User: The target is a YdhG-like domain-containing protein from Actinomycetota.

Target sequence: MTDPTDPTAHDVPDDVRAFLDAVEGPTRRRDAQTLLALMRRVTGLPPELHGTIVGFGRYRYEYASGRSGEAPAAAFAPRRANSVVYLMDGTGAHADDLARLGPHRTGTGCLYLTNLAQVDLVVLEKVVADAYAALTAGTYGLRAREGGAAG

Starting minibinder sequence: GVKKVIEAVEEMIEKTKDESGLDALDMLLYDIQVLGLDEKEARKELKEIYEKYLKDDEELKKIYFKLMSQ

Computed backbone of the complex, before any changes:
Amino acid sequence: MTDPTDPTAHDVPDDVRAFLDAVEGPTRRRDAQTLLALMRRVTGLPPELHGTIVGFGRYRYEYASGRSGEAPAAAFAPRRANSVVYLMDGTGAHADDLARLGPHRTGTGCLYLTNLAQVDLVVLEKVVADAYAALTAGTYGLRAREGGAAG
Amino acid sequence: GVKKVIEAVEEMIEKTKDESGLDALDMLLYDIQVLGLDEKEARKELKEIYEKYLKDDEELKKIYFKLMSQ
């Protein structure tokens, strides 16, 4: 249901809105709306739903293996236990900012956040913006999961 | 096809207690849903994740073997 007081309601595709409305748990739903707004601000672009992942923008990648394509340059997923923020330039690239973020966990390309009320959203927005800029600067040859190897 | 792999991975993500396994499962789900990893490759990667991180979890073992019987 579109809410005219929601600043993001008019640019959110129906499938994204339905997905986010169905997210269980008030913390997860609130945090998903926070991430939606944050990533729209960073990218200037509407969200797109990729299964259970909400993505923004596009970057081009090429692997040494010959695999190439495009992927969202910013993305998040609301999971039961946490929100996942995808940092496809590698979480290690953001180590100094993540040290100032507040409670979190990292994998190679995933940032896990159990409650956005407990983290510094200015820092989080900077991390997402920096990752977005790095990924969209040109053809990106590195993926966090594959150790950053050129495609 | 790959839809059954997605469903199994999503259930594993919800249930796993292993943090390294969770990271690997989230990245696999991304590769399937965003990057279009095909079913054959997805099953191969899931087998590797399961054997490395998840095989001692009886609940995840049931999910894994149910999927692999399909």
């Amino acid at each position: 249901m579109t809410d005219p007081t929601d600043p993001t309601a008019h640019d959110v595709p129906d499938d994204v809105r339905a997905f986010l409305d169905a997210v269980e748990g008030p913390t997860r739903r609130r945090d998903a709306q926070t991430l939606l707004a944050l990533m729209r601000r960073v990218t200037g672009l509407p969200p797109e739903l990729h299964g259970t992942i909400v993505g923004f923008g596009r970057y081009r990648y090429e692997y040494a293996s010959g695999r190439s394509g495009e992927a969202p340059a910013a993305a998040f997923a609301p999971r039961r236990a946490n929100s996942v923020v995808y940092l496809m330039d590698g979480t290690g690239a953001h180590a100094d900012d993540l040290a100032r973020l507040g409670p979190h966990r990292t994998g190679t390309g995933c940032l896990y956040l159990t409650n956005l009320a407990q983290v510094d959203l200015v820092v989080l927005e900077k991390v997402v913006a920096d990752a977005y800029a790095a990924l969209t600067a040109g053809t990106y040859g590195l993926r966090a999961r594959e150790g950053g190897a050129a495609g | 096809g790959v839809k059954k792999v997605i469903e199994a991975v999503e259930e594993m993500i919800e249930k796993t207690k292993d943090e390294s396994g969770l990271d690997a499962l989230d990245m696999l789900l991304y590769d399937i849903q965003v990057l279009g990893l095909d079913e054959k490759e997805a099953r191969k990667e899931l087998k590797e994740i399961y054997e490395k991180y998840l095989k001692d979890d009886e609940e995840l073992k049931k999910i894994y073997f149910k999927l692999m019987s399909q």

All structures and binding outcomes discussed here come from a model, and none is an experimental measurement.

What does Asp23→Leu do in the binder's second helix?

Model: It is predicted to be severely damaging. Asp23 lies against the target's Gly107 and hydrogen-bonds to Tyr112 and the backbone of Thr108. With leucine, the model cannot place the binder reliably. Leucine's side chain forms no hydrogen bonds, so it probably leaves those polar groups unsatisfied. The starting design remains the running best.

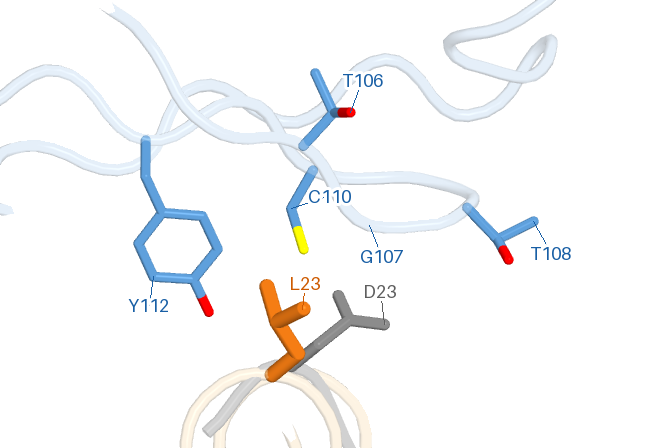
Asp23→Leu near the target's Gly107, Thr108 and Tyr112, with the old side chain gray, the new one orange and target residues blue. Dashes in these pictures mark polar contacts in a single prediction; some don't hold up in repeat predictions, and the text doesn't count them.

User: What about Gln33→Thr, further along that helix?

Model: It is predicted to be tolerated, with little change, and is not kept. Gln33 touches the target's Gly51 and hydrogen-bonds to Thr52, including its backbone. The shorter threonine retains only the Gly51 contact, which suggests that those hydrogen bonds contribute little overall.

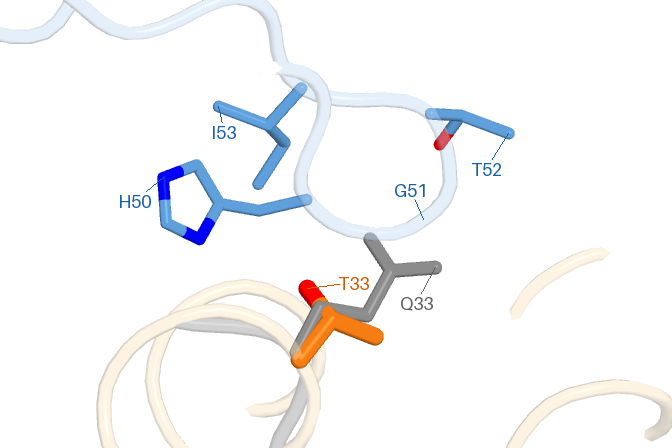
Gln33→Thr beside the target's Gly51 and Thr52.

User: How does Asp31→Leu fare, also in the second helix?

Model: This candidate is inferior by the score and is dropped. Asp31 forms salt bridges with the target's Arg143 and Arg145, whereas leucine finds no lasting partner. A negative charge seems to suit this positive patch better than a hydrocarbon does.

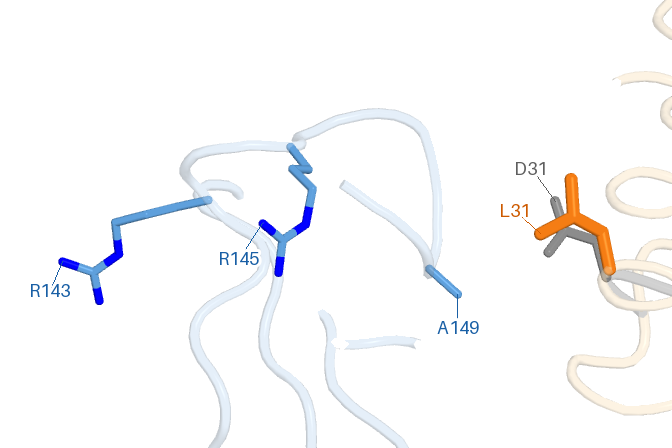
Asp31→Leu with the target's Arg143 and Arg145.

User: And Gln33→Met?

Model: Predicted binding is essentially unchanged, so the starting design stays. Methionine gives up the hydrogen bonds to the target's Thr52 and rests along Gly51, Thr52 and Ile53. As with threonine, the position appears to accept quite different chemistry.

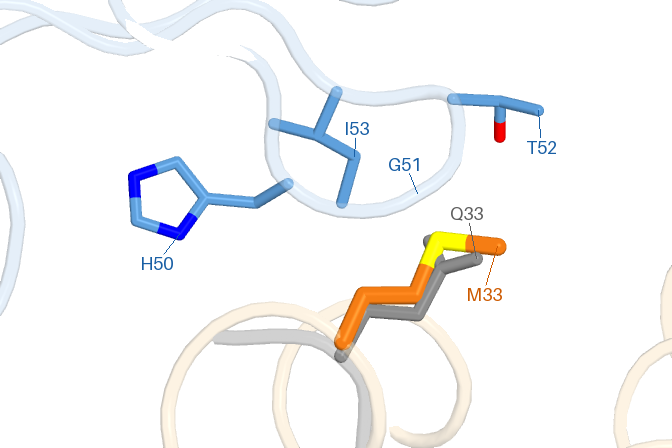
Gln33→Met alongside the target's Gly51, Thr52 and Ile53.

User: What happens with Glu14→Lys in the first helix?

Model: The edit is predicted to weaken binding and is set aside. Glu14 sits against the target's Arg80, while lysine only grazes it. Repulsion between the positive side chains is a likely cause.

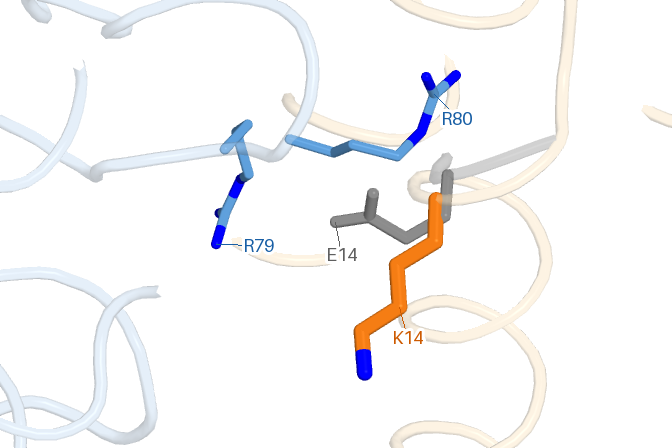
Glu14→Lys near the target's Arg79 and Arg80.

User: What is the effect of Leu28→Ile in the second helix?

Model: It is predicted to be damaging, so Leu28 stays. Neither residue makes consistent contact with the target, and the interface offers no explanation. Isoleucine branches close to the backbone and might disturb the binder's helix or internal packing.

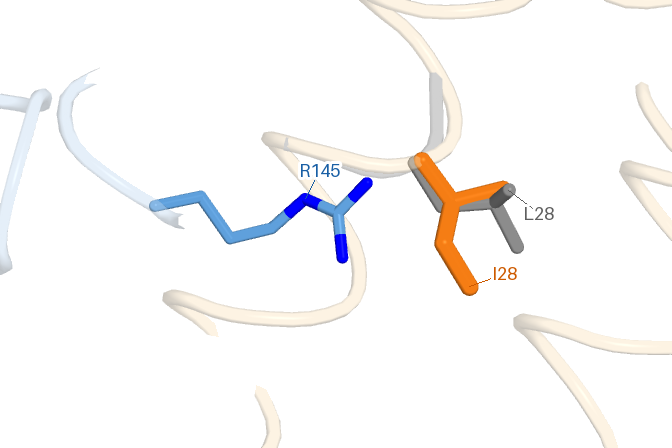
Leu28→Ile, shown with the target's Arg145.

User: How does Asp23→Lys compare?

Model: It is inferior to the running best by the score and is not adopted. Lysine touches the target's Gly107 and Tyr112 and hydrogen-bonds to the Thr106 backbone, but the bonds to Thr108 and Tyr112 disappear. The binder's Leu22 also loses touch with Tyr112. A long hydrogen-bond donor seems a poor substitute for a short acceptor here.

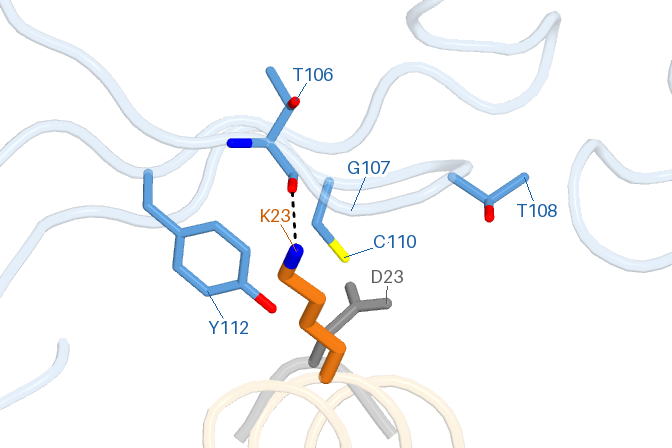
Asp23→Lys among the target's Thr106, Gly107, Thr108 and Tyr112.

User: What about Glu14→Trp/Asp31→Trp?

Model: Together they are predicted to weaken binding, and neither is kept. Trp14 still meets the target's Arg80. Trp31 leans on Arg145, but the salt bridges to Arg143 and Arg145 are gone. The binder's Asp26 also switches its hydrogen bond from the target's Tyr112 to Tyr86. Losing the charge at 31 would fit the leucine result, though the edits' effects cannot be separated.

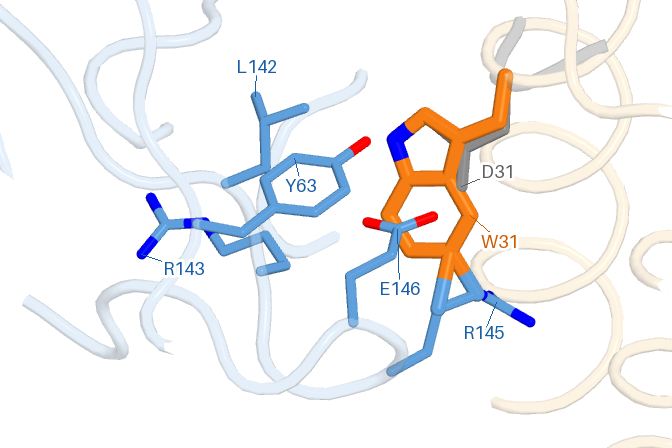
Asp31→Trp near the target's Arg143 and Arg145.

User: And Leu28→Met?

Model: The score marks it as inferior, and the starting design stands. Methionine, like leucine, has no persistent contact with the target. A new salt bridge between the binder's Glu41 and the target's Arg67 does not rescue the candidate. The contacts leave the decline unexplained, although both replacements at 28 could mean that leucine best supports the binder's own fold.

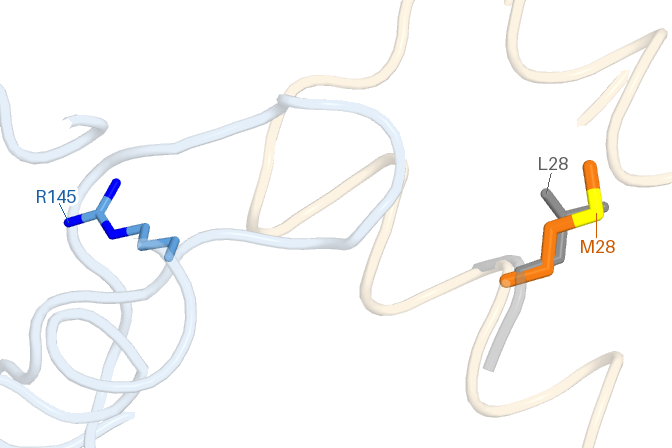
Leu28→Met, shown with the target's Arg145.

User: What does Leu35→Pro do in the second helix?

Model: It is predicted to be damaging and is discarded. Leu35 nestles against the target's Tyr61, while proline only brushes Tyr61, Arg67 and Arg143. Proline has less reach and lacks the backbone NH used in helical hydrogen bonding, so both packing and helix shape may suffer.

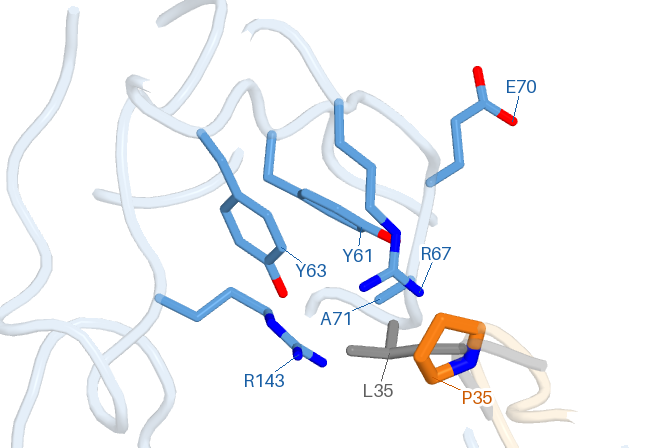
Leu35→Pro near the target's Tyr61, Arg67 and Arg143.

User: How about Leu22→Phe/Gln33→Glu, both in the second helix?

Model: The pair is predicted to strengthen binding, and this candidate becomes the running best. Phe22 takes over leucine's contact with the target's Tyr112, offering an aromatic surface to the ring. Glu33 preserves the Gly51 contact and the hydrogen bonds to Thr52, and also rests against Thr52. The binder's Asp26 trades its hydrogen bond to the target's Tyr112 for one to Tyr86, and now touches Val84 and Tyr86. That switch also occurs in the tryptophan candidate, so it is no guarantee of a gain. Neither edit is tested alone, and the credit belongs to the pair.

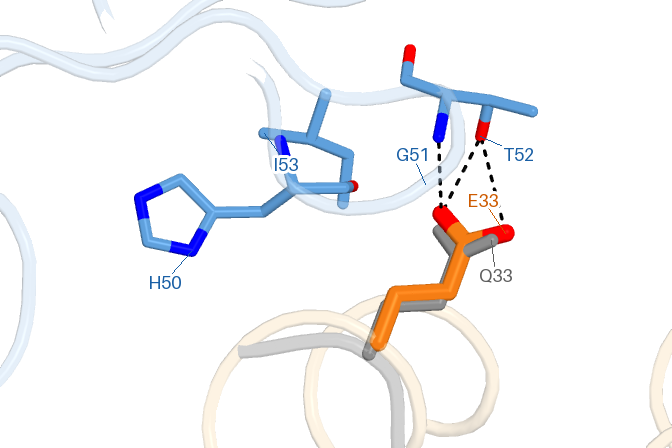
Gln33→Glu beside the target's Gly51 and Thr52.

User: What does Val2→Ile do near the start of the binder?

Model: It is predicted to be tolerated, with no clear difference, and is not carried forward. Neither side chain engages the target. Elsewhere, the binder's Glu33 gains contact with the target's His50, and the binder's Met27 loses contact with the target's Met88, to no apparent net effect.

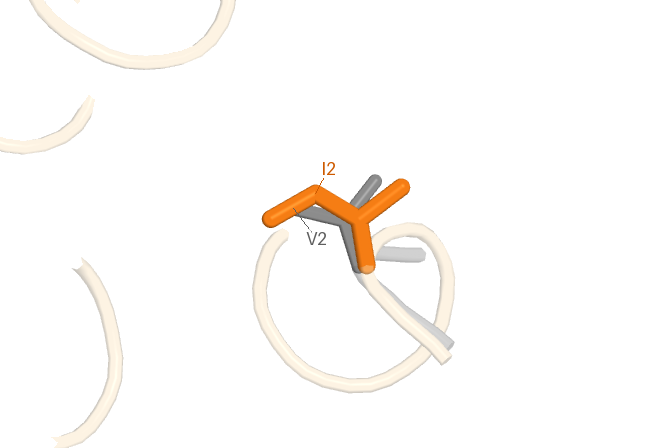
Val2→Ile, with no target residue close enough to be drawn.

User: And Glu14→Tyr/Asp31→Asn?

Model: This combination is inferior by the score, leaving the running best unchanged. In that design, Glu14 forms a salt bridge and a backbone hydrogen bond with the target's Arg80. Tyrosine touches Arg80 but makes neither bond. Asn31 loses the salt bridges to the target's Arg143 and Arg145 and gains no regular contact. Asparagine is about the size of aspartate, so charge may matter more than shape there, but either edit could be responsible.

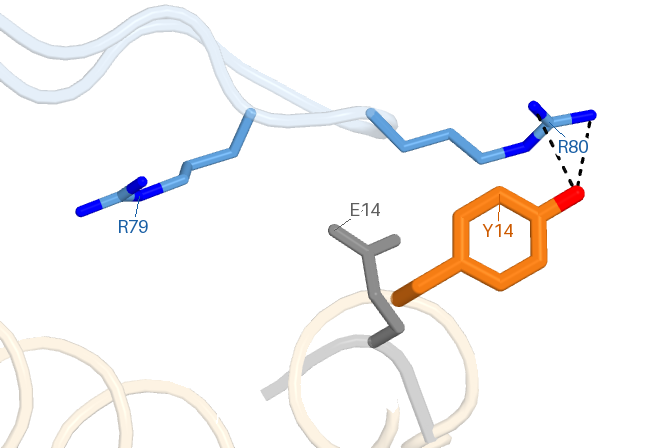
Glu14→Tyr near the target's Arg79 and Arg80.

User: What happens with Tyr30→Gly in the second helix?

Model: It is predicted to weaken binding drastically and is not kept. Tyr30 fits against the target's Ile53, Tyr86 and Met88, and with glycine the binder's placement becomes uncertain. Removing the ring probably uncovers this largely hydrophobic patch, and glycine may also loosen the helix.

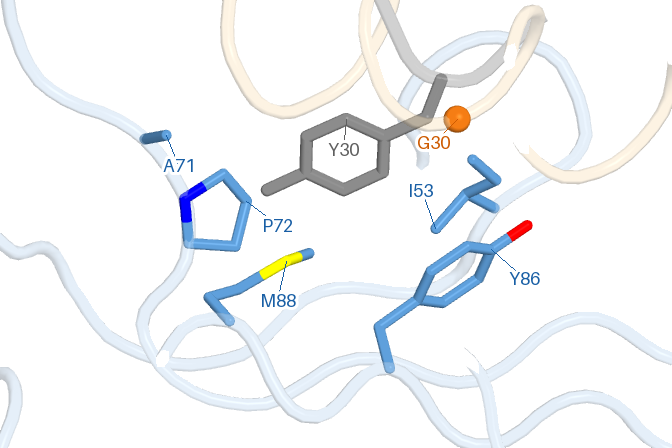
Tyr30→Gly with the target's Ile53, Tyr86 and Met88.

User: What about Asp23→Ala?

Model: The edit is predicted to be damaging, so Asp23 stays. In the running best, aspartate touches the target's Tyr112 and hydrogen-bonds to it. Alanine keeps only the contact. Leucine and lysine lack this bond too, which points to a need for an acceptor. Leucine's larger penalty, seen in the starting design, may reflect added nonpolar bulk.

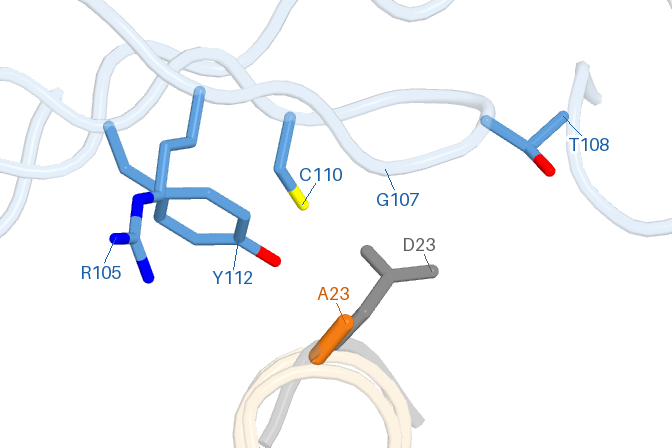
Asp23→Ala near the target's Gly107, Thr108 and Tyr112.

User: How does Glu14→Asp fare?

Model: It is superior by the score and joins Phe22 and Glu33 in the new running best. Aspartate still touches the target's Arg80, but glutamate's salt bridge and backbone hydrogen bond are not seen in this prediction, so the contacts do not account for the gain. Unlike lysine, tryptophan and tyrosine, aspartate does preserve the negative charge beside the arginine.

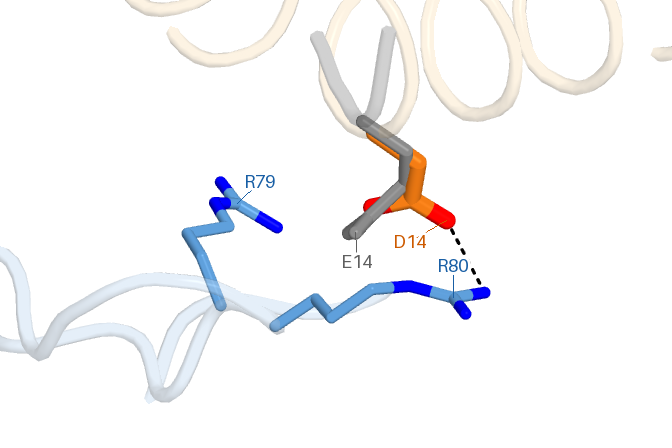
Glu14→Asp near the target's Arg79 and Arg80.

User: What does Asp26→Ile do in the second helix?

Model: It is predicted to be advantageous and is carried into the running best. Asp26 makes a salt bridge with the target's Arg79, hydrogen-bonds to Tyr86, and touches Val84 and Tyr86. Isoleucine gives up the polar bonds and fits against Arg79, Val84, Tyr86 and Tyr112. Nearby, the binder's Met27 shifts from the target's Gly109 to Cys110, and the binder's Asp23 loses a salt bridge to the target's Arg105 that the preceding design has. Valine and tyrosine make these surroundings fairly hydrophobic, so nonpolar packing plausibly outweighs the lost bonds.

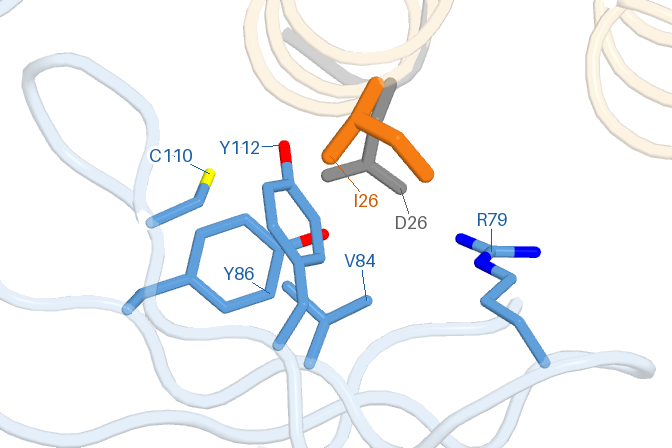
Asp26→Ile among the target's Arg79, Val84, Tyr86 and Tyr112.

User: Which design is best overall?

Model: The one carrying Glu14→Asp/Leu22→Phe/Asp26→Ile/Gln33→Glu. It is far superior to the start by the score, and its interface is predicted with confidence. In this model, Asp14 does form a salt bridge with the target's Arg80.

Final sequence: GVKKVIEAVEEMIDKTKDESGFDALIMLLYDIEVLGLDEKEARKELKEIYEKYLKDDEELKKIYFKLMSQ

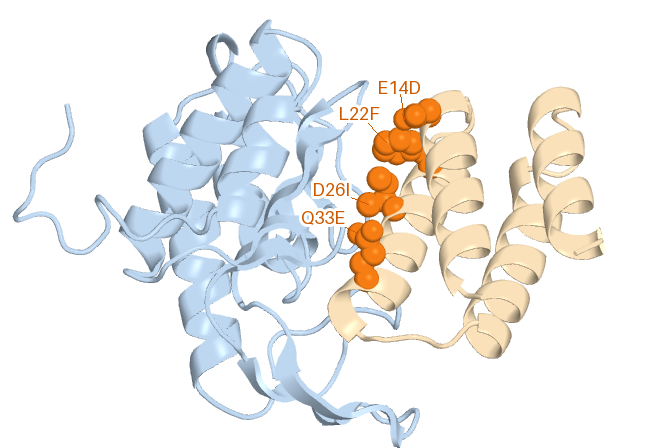
The whole final complex, with the target pale blue, the binder pale orange and the side chains that differ from the start as orange spheres.

User: What does this target want from a binder?

Model: The predictions favor a helix that lays hydrophobic side chains across the target's strands, with acidic residues around them. Tyr30 supplies a large ring against the target's Ile53, Tyr86 and Met88, and Ile26 suits the surface around Val84, Tyr86 and Tyr112 better than aspartate does. Leu35 covers the target's Tyr61. Phe22 meets the target's Tyr112, though its benefit is seen only together with Glu33.

Among the binder's polar positions, the predictions favor Asp23 as a hydrogen-bond acceptor for the target's Tyr112, Asp31 facing Arg143 and Arg145, and Asp14 beside Arg80. Position 33 is permissive. The binder's Glu19, Met27, Val34 and Glu45 also contact the target, but their preferences are untested.

The predictions argue against replacing Asp23, neutralizing Asp31, putting a positive charge at 14, or using glycine at 30 or proline at 35. They also favor keeping Leu28, even without a direct contact. A salt bridge alone does not make a residue worth keeping: position 31, facing paired arginines, does best with its charge, while position 26, among hydrophobic neighbors, does better with isoleucine.